# Nanobody mutations against a bacterial TfoX N-terminal domain-containing protein

Target sequence: MIDPDRIARYERLVASNSNFELKGKNMLFTSVNGYMFSQLNKAGELGIRLSKEDGEEFIKTYQSSLFKSYGAVMRGYVVLPDSMLDNTALAAKFLQKSYEFVLSLPPK

Starting nanobody, numbered sequentially along the chain: EVQLVESGGGLVQAGGSLRLSCAASGSIFNIAGVGWYRQAPGKQRVVVASIYSSGLIVYSNSVKGRFTISRDNAKNTVYLQMNSLKPEDTAVYYCWLLQRGGPDYWGQGTQVTVSS

In silico complex, binder last:
């Protein structure tokens, strides 16, 4: 069961930018142009989608890991660590970077 | 600016009920969420119940089945119906409003005291 505080922090992060819209009920996520770019998994971890290069750099820089949902690694997603969630401005910058990455993809 | 004013707190015996109200006023736009937090003496403020613009309603495990959050959009008011109260529910209860693209807003708090 996802901690209600985790849900509130994700909602606050998403609300930091009026271009972002939180969707879902059982699984909370953000998407644009048919592409998901962030998700809160059942373990309460927040995953963001980045390019391969940016994702590898993110994992190295912030000692993060590949994001899993329903027990499976989700391609292109990295875990946004708890220490970054305590810095809302930094977390919002990477969510914006994720949004911009998926906006660069061909619309579905 | 947004102002939030809580009411309905007080002293109640264990097993009793209270209904908290939170009236919101001011420049209220693009609400992403509303809710109730509480802070017991010596503890951090924690979420009790929340309603999000997606329709999601969330309760902490300690209050699930006993508390009900609701809102009346016509009155810009959020409610917390608190049934089967326990001494452990004793805290200051704060109303919370999250605006999209804006800051969080908090009420001044209302004391709830549950005696055995």
């Amino acid at each position: 069961m996802i901690d209600p505080d985790r849900i509130a922090r994700y909602e606050r992060l998403v609300a930091s930018n009026s271009n972002f819209e939180l969707k879902g009920k059982n699984m909370l996520f953000t998407s644009v142009n048919g592409y998901m770019f962030s998700q809160l998994n059942k373990a309460g971890e927040l995953g963001i989608r980045l390019s391969k290069e940016d994702g590898e750099e993110f994992i190295k820089t912030y000692q993060s890991s590949l994001f899993k949902s329903y027990g499976a690694v989700m391609r292109g997603y990295v875990v946004l660590p708890d220490s970054m969630l305590d810095n809302t401005a930094l977390a919002a910058k990477f969510l914006q970077k994720s949004y911009e990455f998926v906006l660069s993809l061909p619309p579905k | 600016e947004v102002q939030l004013v809580e009411s309905g707190g007080g002293l109640v015996q264990a097993g009793g009920s209270l209904r908290l109200s939170c009236a919101a006023s001011g420049s209220i736009f693009n609400i992403a969420g509303v809710g109730w937090y509480r802070q017991a003496p010596g503890k951090q403020r924690v979420v009790v119940a929340s309603i999000y613009s997606s329709g999601l309603i969330v309760y902490s495990n300690s209050v699930k089945g006993r508390f009900t959050i609701s809102r009346d959009n016509a009155k810009n008011t959020v409610y917390l119906q608190m049934n089967s109260l326990k001494p452990e529910d004793t805290a200051v209860y704060y109303c919370w409003l999250l605006q999209r693209g804006g800051p969080d807003y908090w009420g001044q708090g209302t004391q709830v005291t549950v005696s055995s």

All structures and outcomes here are model predictions, untested by experiment.

## 1. Gly101Tyr, Asp104Gly

Gly101Tyr with Asp104Gly, both in CDR3, gives a much poorer predicted binder than the starting design. Originally, Gly101 makes a backbone-to-backbone hydrogen bond with target Ala15, and Asp104 forms a salt bridge with target Arg12. The mutant cannot be placed reliably, perhaps because it loses that charge pair or crowds the loop.

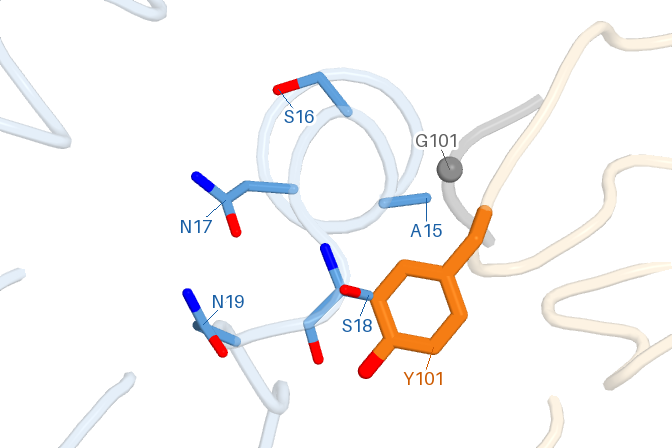
Gly101Tyr overlaid on the earlier pose, with the old residue gray, the new one orange and target Ala15 to Asn19 blue. Throughout, dashed lines are the polar contacts of just the one model drawn; the discussion ignores those that don't recur across predictions.

## 2. Ala32Gly, Arg100Tyr

Ala32Gly with Arg100Tyr is a large predicted loss against the start. Ala32 in CDR1 grazes target Glu11 and Ala15, while Arg100 in CDR3 rests against that same alanine. No dependable complex emerges, and these modest contacts do not explain why.

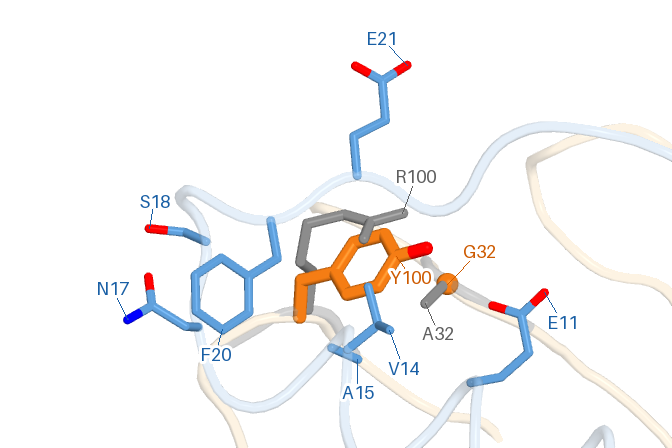
Arg100Tyr and Ala32Gly overlaid on the earlier pose, near target Glu11 and Ala15.

## 3. Ser54Asn, Arg100Tyr, Gly102Leu

Ser54Asn, Arg100Tyr and Gly102Leu make the starting nanobody far less likely to bind, by the model. Of the original residues, only Arg100 steadily touches the target, and the new contacts are uncertain. Leucine might restrict a CDR3 bend that glycine allows.

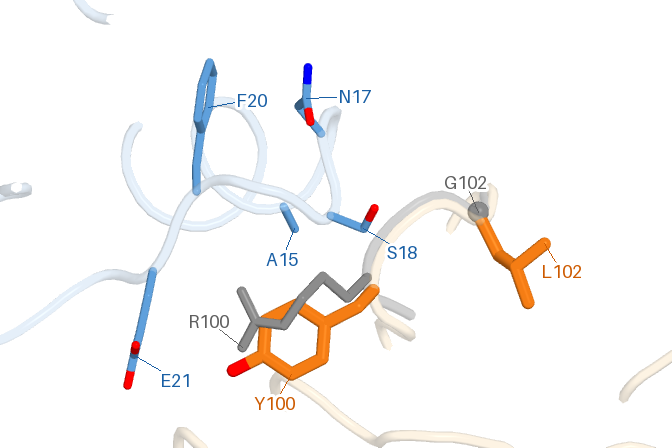
Arg100Tyr and Gly102Leu overlaid on the earlier pose, near target Ala15 and Ser18.

## 4. Ser54Asn, Arg100Tyr

Ser54Asn with Arg100Tyr is predicted to strongly destabilize the starting complex, leaving no clear binding mode. The previous loss therefore does not require Gly102Leu. Designs 2 to 4 share Arg100Tyr, beside target Ala15, but none tests it alone.

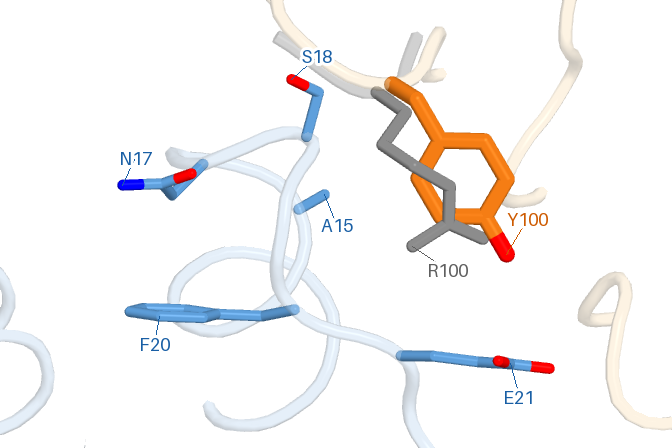
Arg100Tyr overlaid on the earlier pose, near target Ala15 and Phe20.

## 5. Gly33Ala, Asp104Glu

Gly33Ala with Asp104Glu gives a better predicted binder than the start, and both mutations are carried forward. Ala33 brushes target Glu11, where glycine had no steady contact. Glu104 keeps the salt bridge to target Arg12, and its longer reach may suit that pairing.

Elsewhere, the nanobody's Ala32 settles against target Glu11, framework Tyr37 gains a hydrogen bond to target Arg12, and Tyr52 gains one to the backbone of target Ala8. Either mutation could be behind this closer fit.

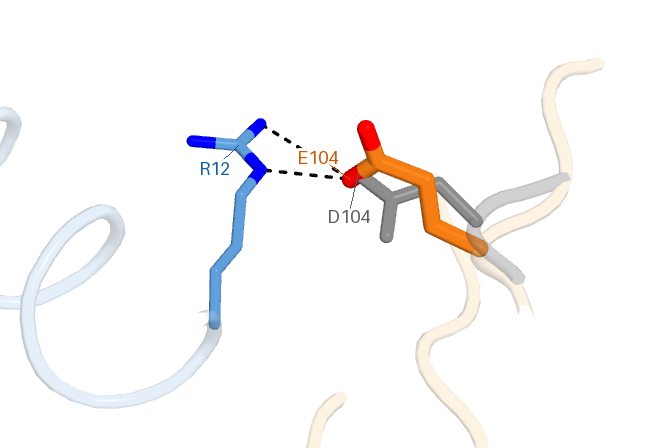
Asp104Glu beside target Arg12.

## 6. Tyr52Asp, Arg100Asn, Glu104Met

Tyr52Asp, Arg100Asn and Glu104Met bring a large predicted loss against design 5, the best design so far. There, Tyr52 in CDR2 covers target Ile7, Ala8 and Glu11, while Arg100 meets target Ser18 and hydrogen-bonds to the backbone of target Phe20. The mutant's placement is uncertain. Aspartate may repel target Glu11, and methionine cannot keep the salt bridge.

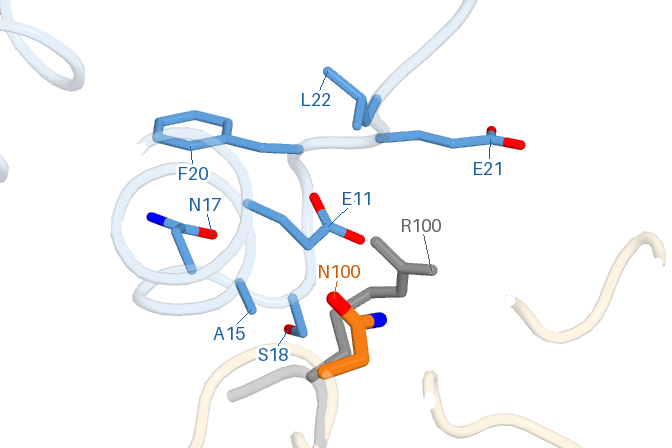
Arg100Asn overlaid on the earlier pose, near target Ser18 and Phe20.

## 7. Ala32Gly, Arg100Tyr

Ala32Gly and Arg100Tyr, now applied to design 5, give a much poorer predicted binder. They remove a methyl group lying against target Glu11 and the arginine bonded to the backbone of target Phe20. Either could matter, but no replacement contacts can be trusted.

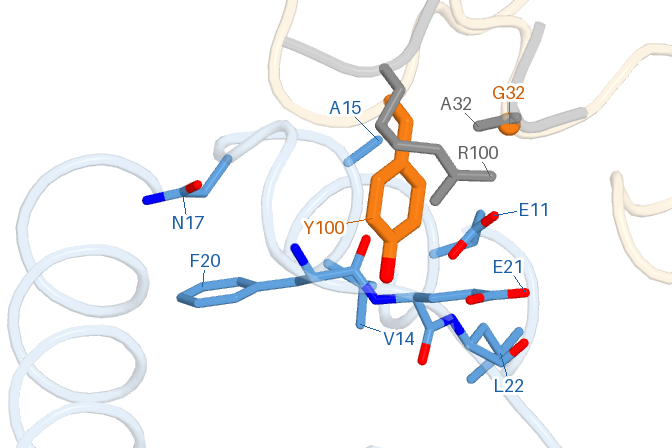
Arg100Tyr and Ala32Gly overlaid on the earlier pose, near target Glu11 and Phe20.

## 8. Tyr52Ile, Gly101Lys, Glu104Gly

With Tyr52Ile, Gly101Lys and Glu104Gly, the model finds binding far less likely than for design 5. The original residues bond to the backbones of target Ala8 and Ala15 and to target Arg12, respectively. No reliable arrangement results, plausibly because the aromatic ring and the acid vanish together.

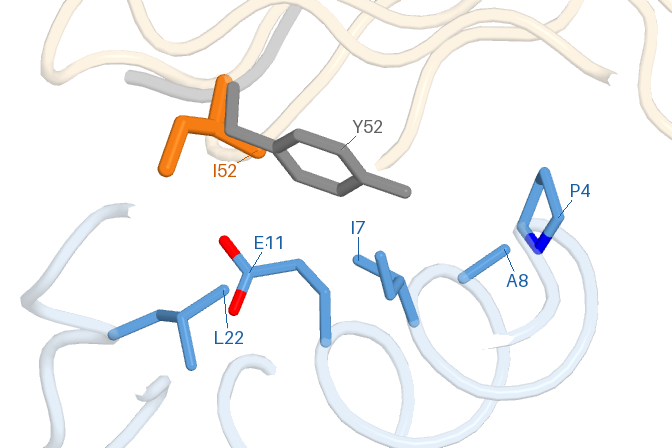
Tyr52Ile overlaid on the earlier pose, near target Ile7, Ala8 and Glu11.

## 9. Ala32Tyr, Tyr52Phe

Ala32Tyr with Tyr52Phe is predicted to greatly destabilize the design 5 complex. Phenylalanine lacks the hydroxyl needed to bond with the backbone of target Ala8, and tyrosine may not fit where Ala32 meets target Glu11. With the new geometry uncertain, both explanations remain open.

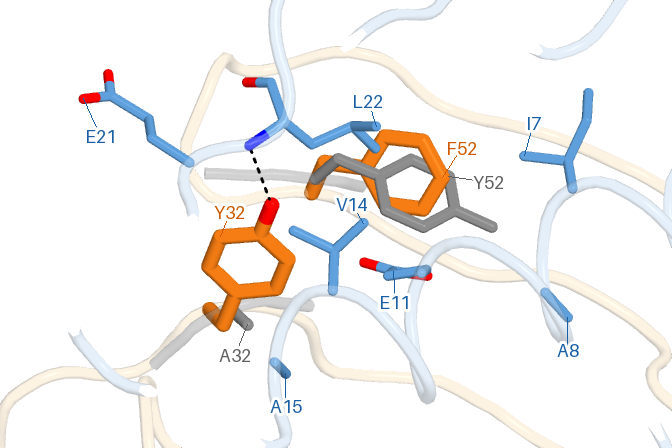
Tyr52Phe and Ala32Tyr near target Ala8, Glu11 and Ala15.

## 10. Ala33Gly, Val58Ser, Gly102Leu

Ala33Gly, Val58Ser and Gly102Leu amount to a large predicted loss from design 5, with no settled binding mode. Val58 in CDR2 sits on target Pro4 and Ile7, a nonpolar patch that probably suits serine poorly. The other mutations alter only faint contacts with target Glu11 and Ala15, but could reshape their loops.

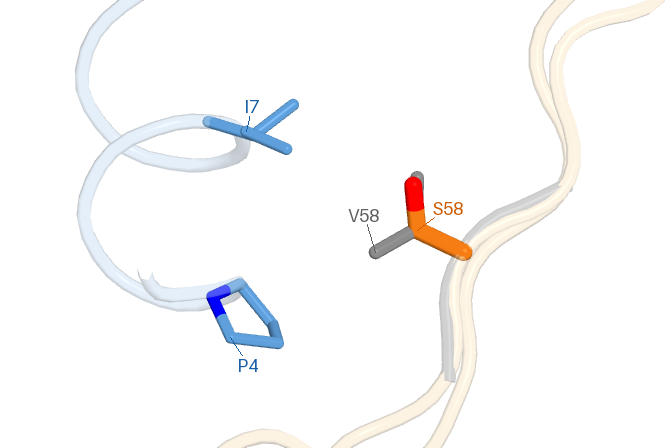
Val58Ser overlaid on the earlier pose, near target Pro4 and Ile7.

## 11. Leu56Val, Trp96Met

Leu56Val with Trp96Met yields a far poorer predicted binder than design 5. Leu56 lies against target Lys25 and Leu28, and Trp96 against target Arg12. The smaller replacements may leave gaps despite being hydrophobic, though their contacts are unresolved.

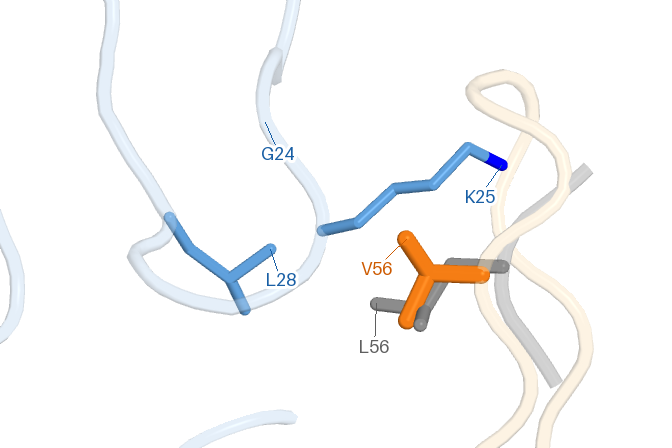
Leu56Val near target Gly24, Lys25 and Leu28.

## 12. Trp96Asp, Gly101Glu, Glu104Tyr

Trp96Asp, Gly101Glu and Glu104Tyr make design 5 much less likely to bind, by the model, which finds no convincing complex. Target Arg12 loses both its aromatic neighbor and its salt-bridge partner, and new acids elsewhere in CDR3 apparently do not compensate. Glu101 may also disturb the backbone bond to target Ala15.

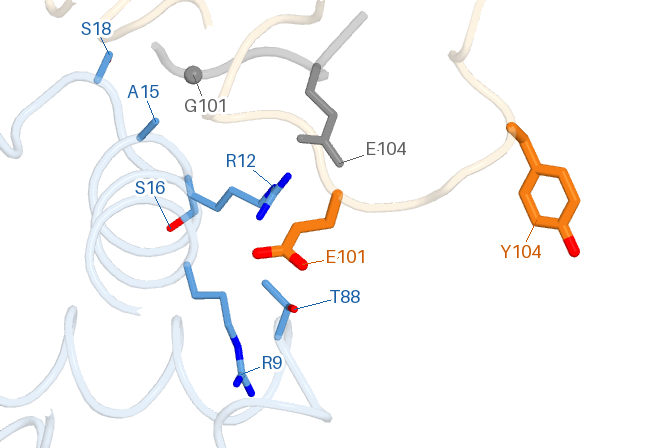
Gly101Glu and Glu104Tyr overlaid on the earlier pose, near target Arg12 and Ala15.

## 13. Ser53Ile, Val58Ile

Ser53Ile with Val58Ile is a large predicted loss relative to design 5. Ser53 skims target Glu11, so isoleucine could put nonpolar bulk beside a charge. Ile58 adds a carbon where valine already meets target Pro4 and Ile7. Crowding is possible, but no trustworthy structure confirms it.

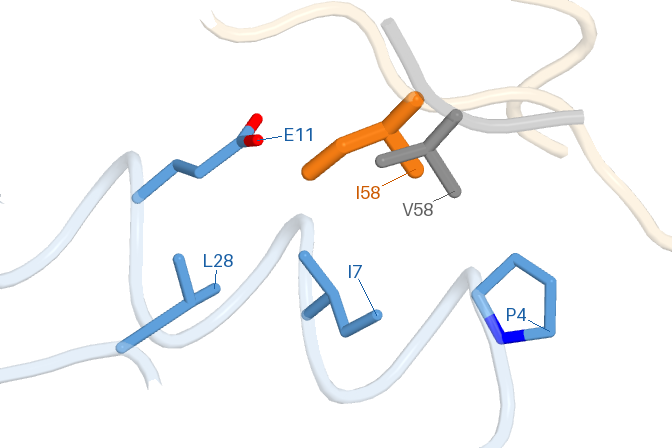
Val58Ile near target Pro4 and Ile7.

## 14. Leu56Ile, Val58Phe, Leu98Phe

Leu56Ile, Val58Phe and Leu98Phe are predicted to sharply destabilize the design 5 complex, leaving its geometry unclear. Leu98 nestles among Glu11, Arg12 and Ala15 on the target helix. A rigid ring may be too large there or at position 58, while Ile56 changes the shape facing target Leu28.

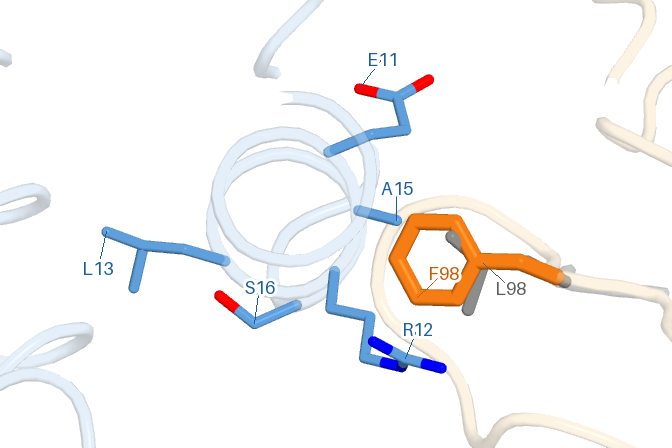
Leu98Phe overlaid on the earlier pose, near target Glu11, Arg12 and Ala15.

## 15. Ala32Leu, Leu56Arg, Leu98Phe

Ala32Leu, Leu56Arg and Leu98Phe produce a much poorer predicted binder than design 5. Both Ala32 and Leu98 contact target Glu11, so enlarging them may push the helix away. Arginine also brings charge to a position facing target Leu28. The resulting contacts are uncertain.

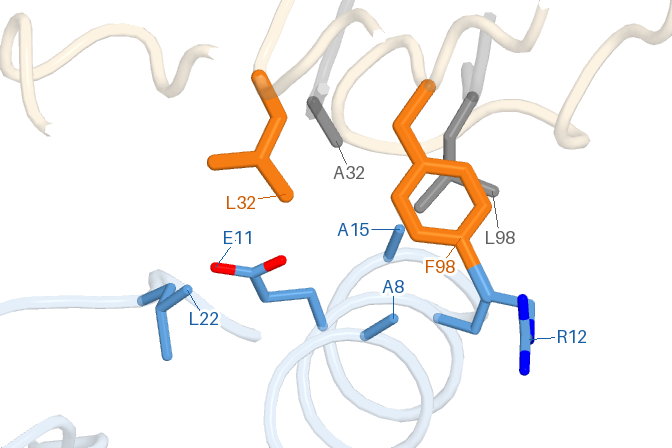
Leu98Phe and Ala32Leu near target Glu11 and Ala15.

## 16. Phe29Ser, Ser54Asn, Arg100Tyr

Phe29Ser, Ser54Asn and Arg100Tyr bring a predicted gain over design 5, making this the best design so far. Where serine hardly reached, Asn54 contacts target Leu22 and hydrogen-bonds to the backbone of target Gly24. Tyr100 trades arginine's bond to target Phe20 for one to target Glu11, and lies across target Val14, Ala15 and Ser18. The nanobody's Tyr52 and Trp96 also gain contact with target Leu22 and Ala8, respectively.

Position 29 has no steady target contact before or after. Since Ser54Asn with Arg100Tyr loses in design 4, the pair's effect seems to depend on Phe29Ser, the design 5 mutations, or both. The contacts do not show how.

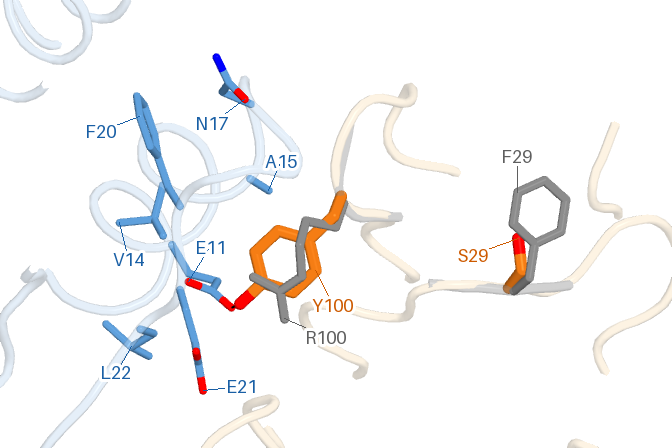
Arg100Tyr and Phe29Ser, shown with target Glu11, Val14 and Ala15.

## 17. Gly55Ser, Leu56Lys, Glu104Ser

Gly55Ser, Leu56Lys and Glu104Ser leave the nanobody far less likely to bind than design 16, by the model. Gly55 and Leu56 both border target Lys25, which could repel an incoming lysine. Ser104 cannot form the salt bridge to target Arg12. No reliable placement is found.

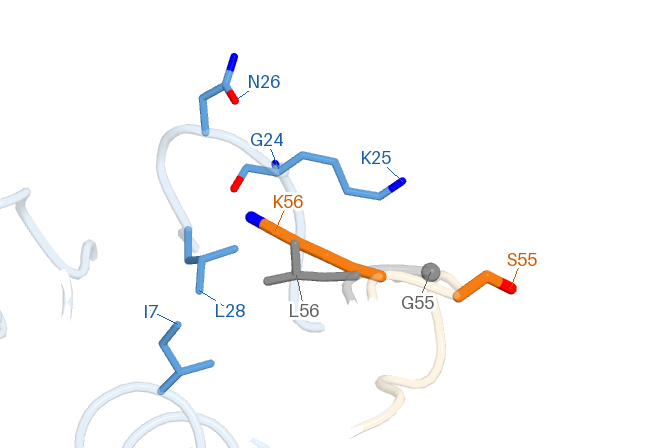
Leu56Lys and Gly55Ser overlaid on the earlier pose, near target Lys25 and Leu28.

## 18. Tyr52Thr, Gly55Glu, Val58Phe

Tyr52Thr, Gly55Glu and Val58Phe cause a large predicted loss against design 16, with no well-defined complex. Threonine is probably too short to replace tyrosine across target Ile7, Ala8, Glu11 and Leu22, and Phe58 may crowd target Pro4. Any attraction between Glu55 and target Lys25 appears insufficient.

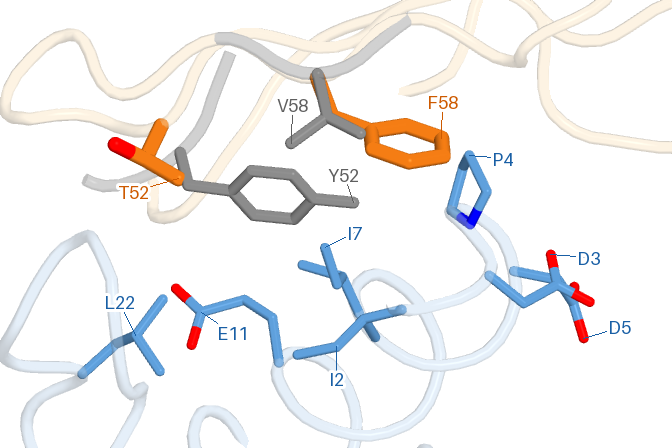
Tyr52Thr and Val58Phe overlaid on the earlier pose, near target Pro4, Ile7 and Glu11.

## 19. Ala32Gly, Gly55Gln

Ala32Gly with Gly55Gln is predicted to stabilize the design 16 complex, and both are kept. Gly32 retains only a faint contact with target Glu11, Gln55 has no steady partner, and framework Val47 loses target Asp5. However, the nanobody's Tyr100 gains packing against target Glu11 and Phe20.

Removing the methyl may give that ring room. Yet Gly32 and Tyr100 also occur together in the losing designs 2 and 7, so any benefit would depend on the surrounding sequence, and neither mutation earns sole credit.

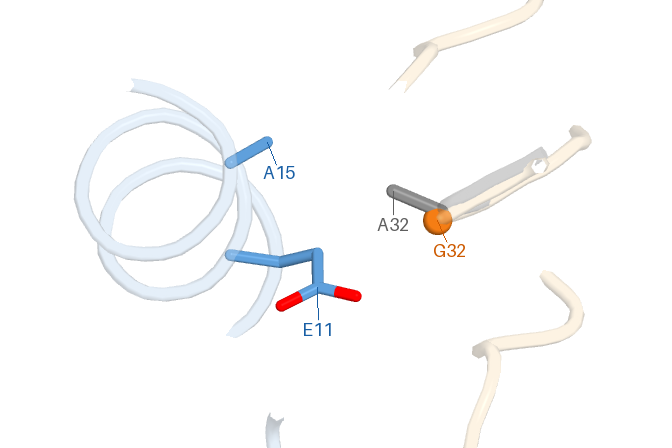
Ala32Gly near target Glu11 and Ala15.

## What this target wants from a binder

Design 19 is the best overall, a far better predicted binder than the start, with a confidently modelled interface. It carries Phe29Ser, Ala32Gly, Gly33Ala, Ser54Asn, Gly55Gln, Arg100Tyr and Asp104Glu.

Final sequence: EVQLVESGGGLVQAGGSLRLSCAASGSISNIGAVGWYRQAPGKQRVVVASIYSNQLIVYSNSVKGRFTISRDNAKNTVYLQMNSLKPEDTAVYYCWLLQYGGPEYWGQGTQVTVSS

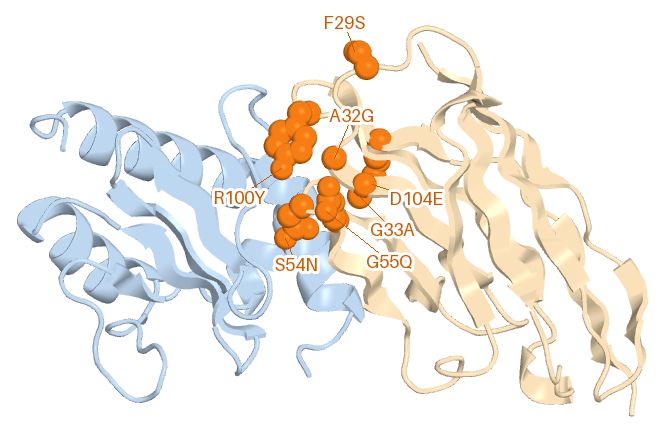
The final complex, with the target pale blue, the nanobody pale orange and side chains that differ from the start as orange spheres.

The predictions favor surrounding target Arg12 with an acid at nanobody position 104, the ring of Trp96 and a hydrogen bond from Tyr37. Along the same helix, they favor Leu98 for packing, Gly101 for its backbone bond to target Ala15, and hydroxyls from Ser53 and Tyr100 toward target Glu11. In CDR2, they favor aromatic, hydrogen-bonding Tyr52, the amide of Asn54 at target Gly24, and aliphatic Leu56 and Val58 against target Leu28, Pro4 and Ile7.

Designs that remove the acid at 104, replace Tyr52, alter the hydrophobic residues at 56, 58, 96 or 98, or add bulk at 32 or 101 are all much poorer predicted binders, although each changes several positions at once. Gly32, Asn54 and Tyr100 are favored only in some combinations, so a mutation from a losing design can merit another try in a new background.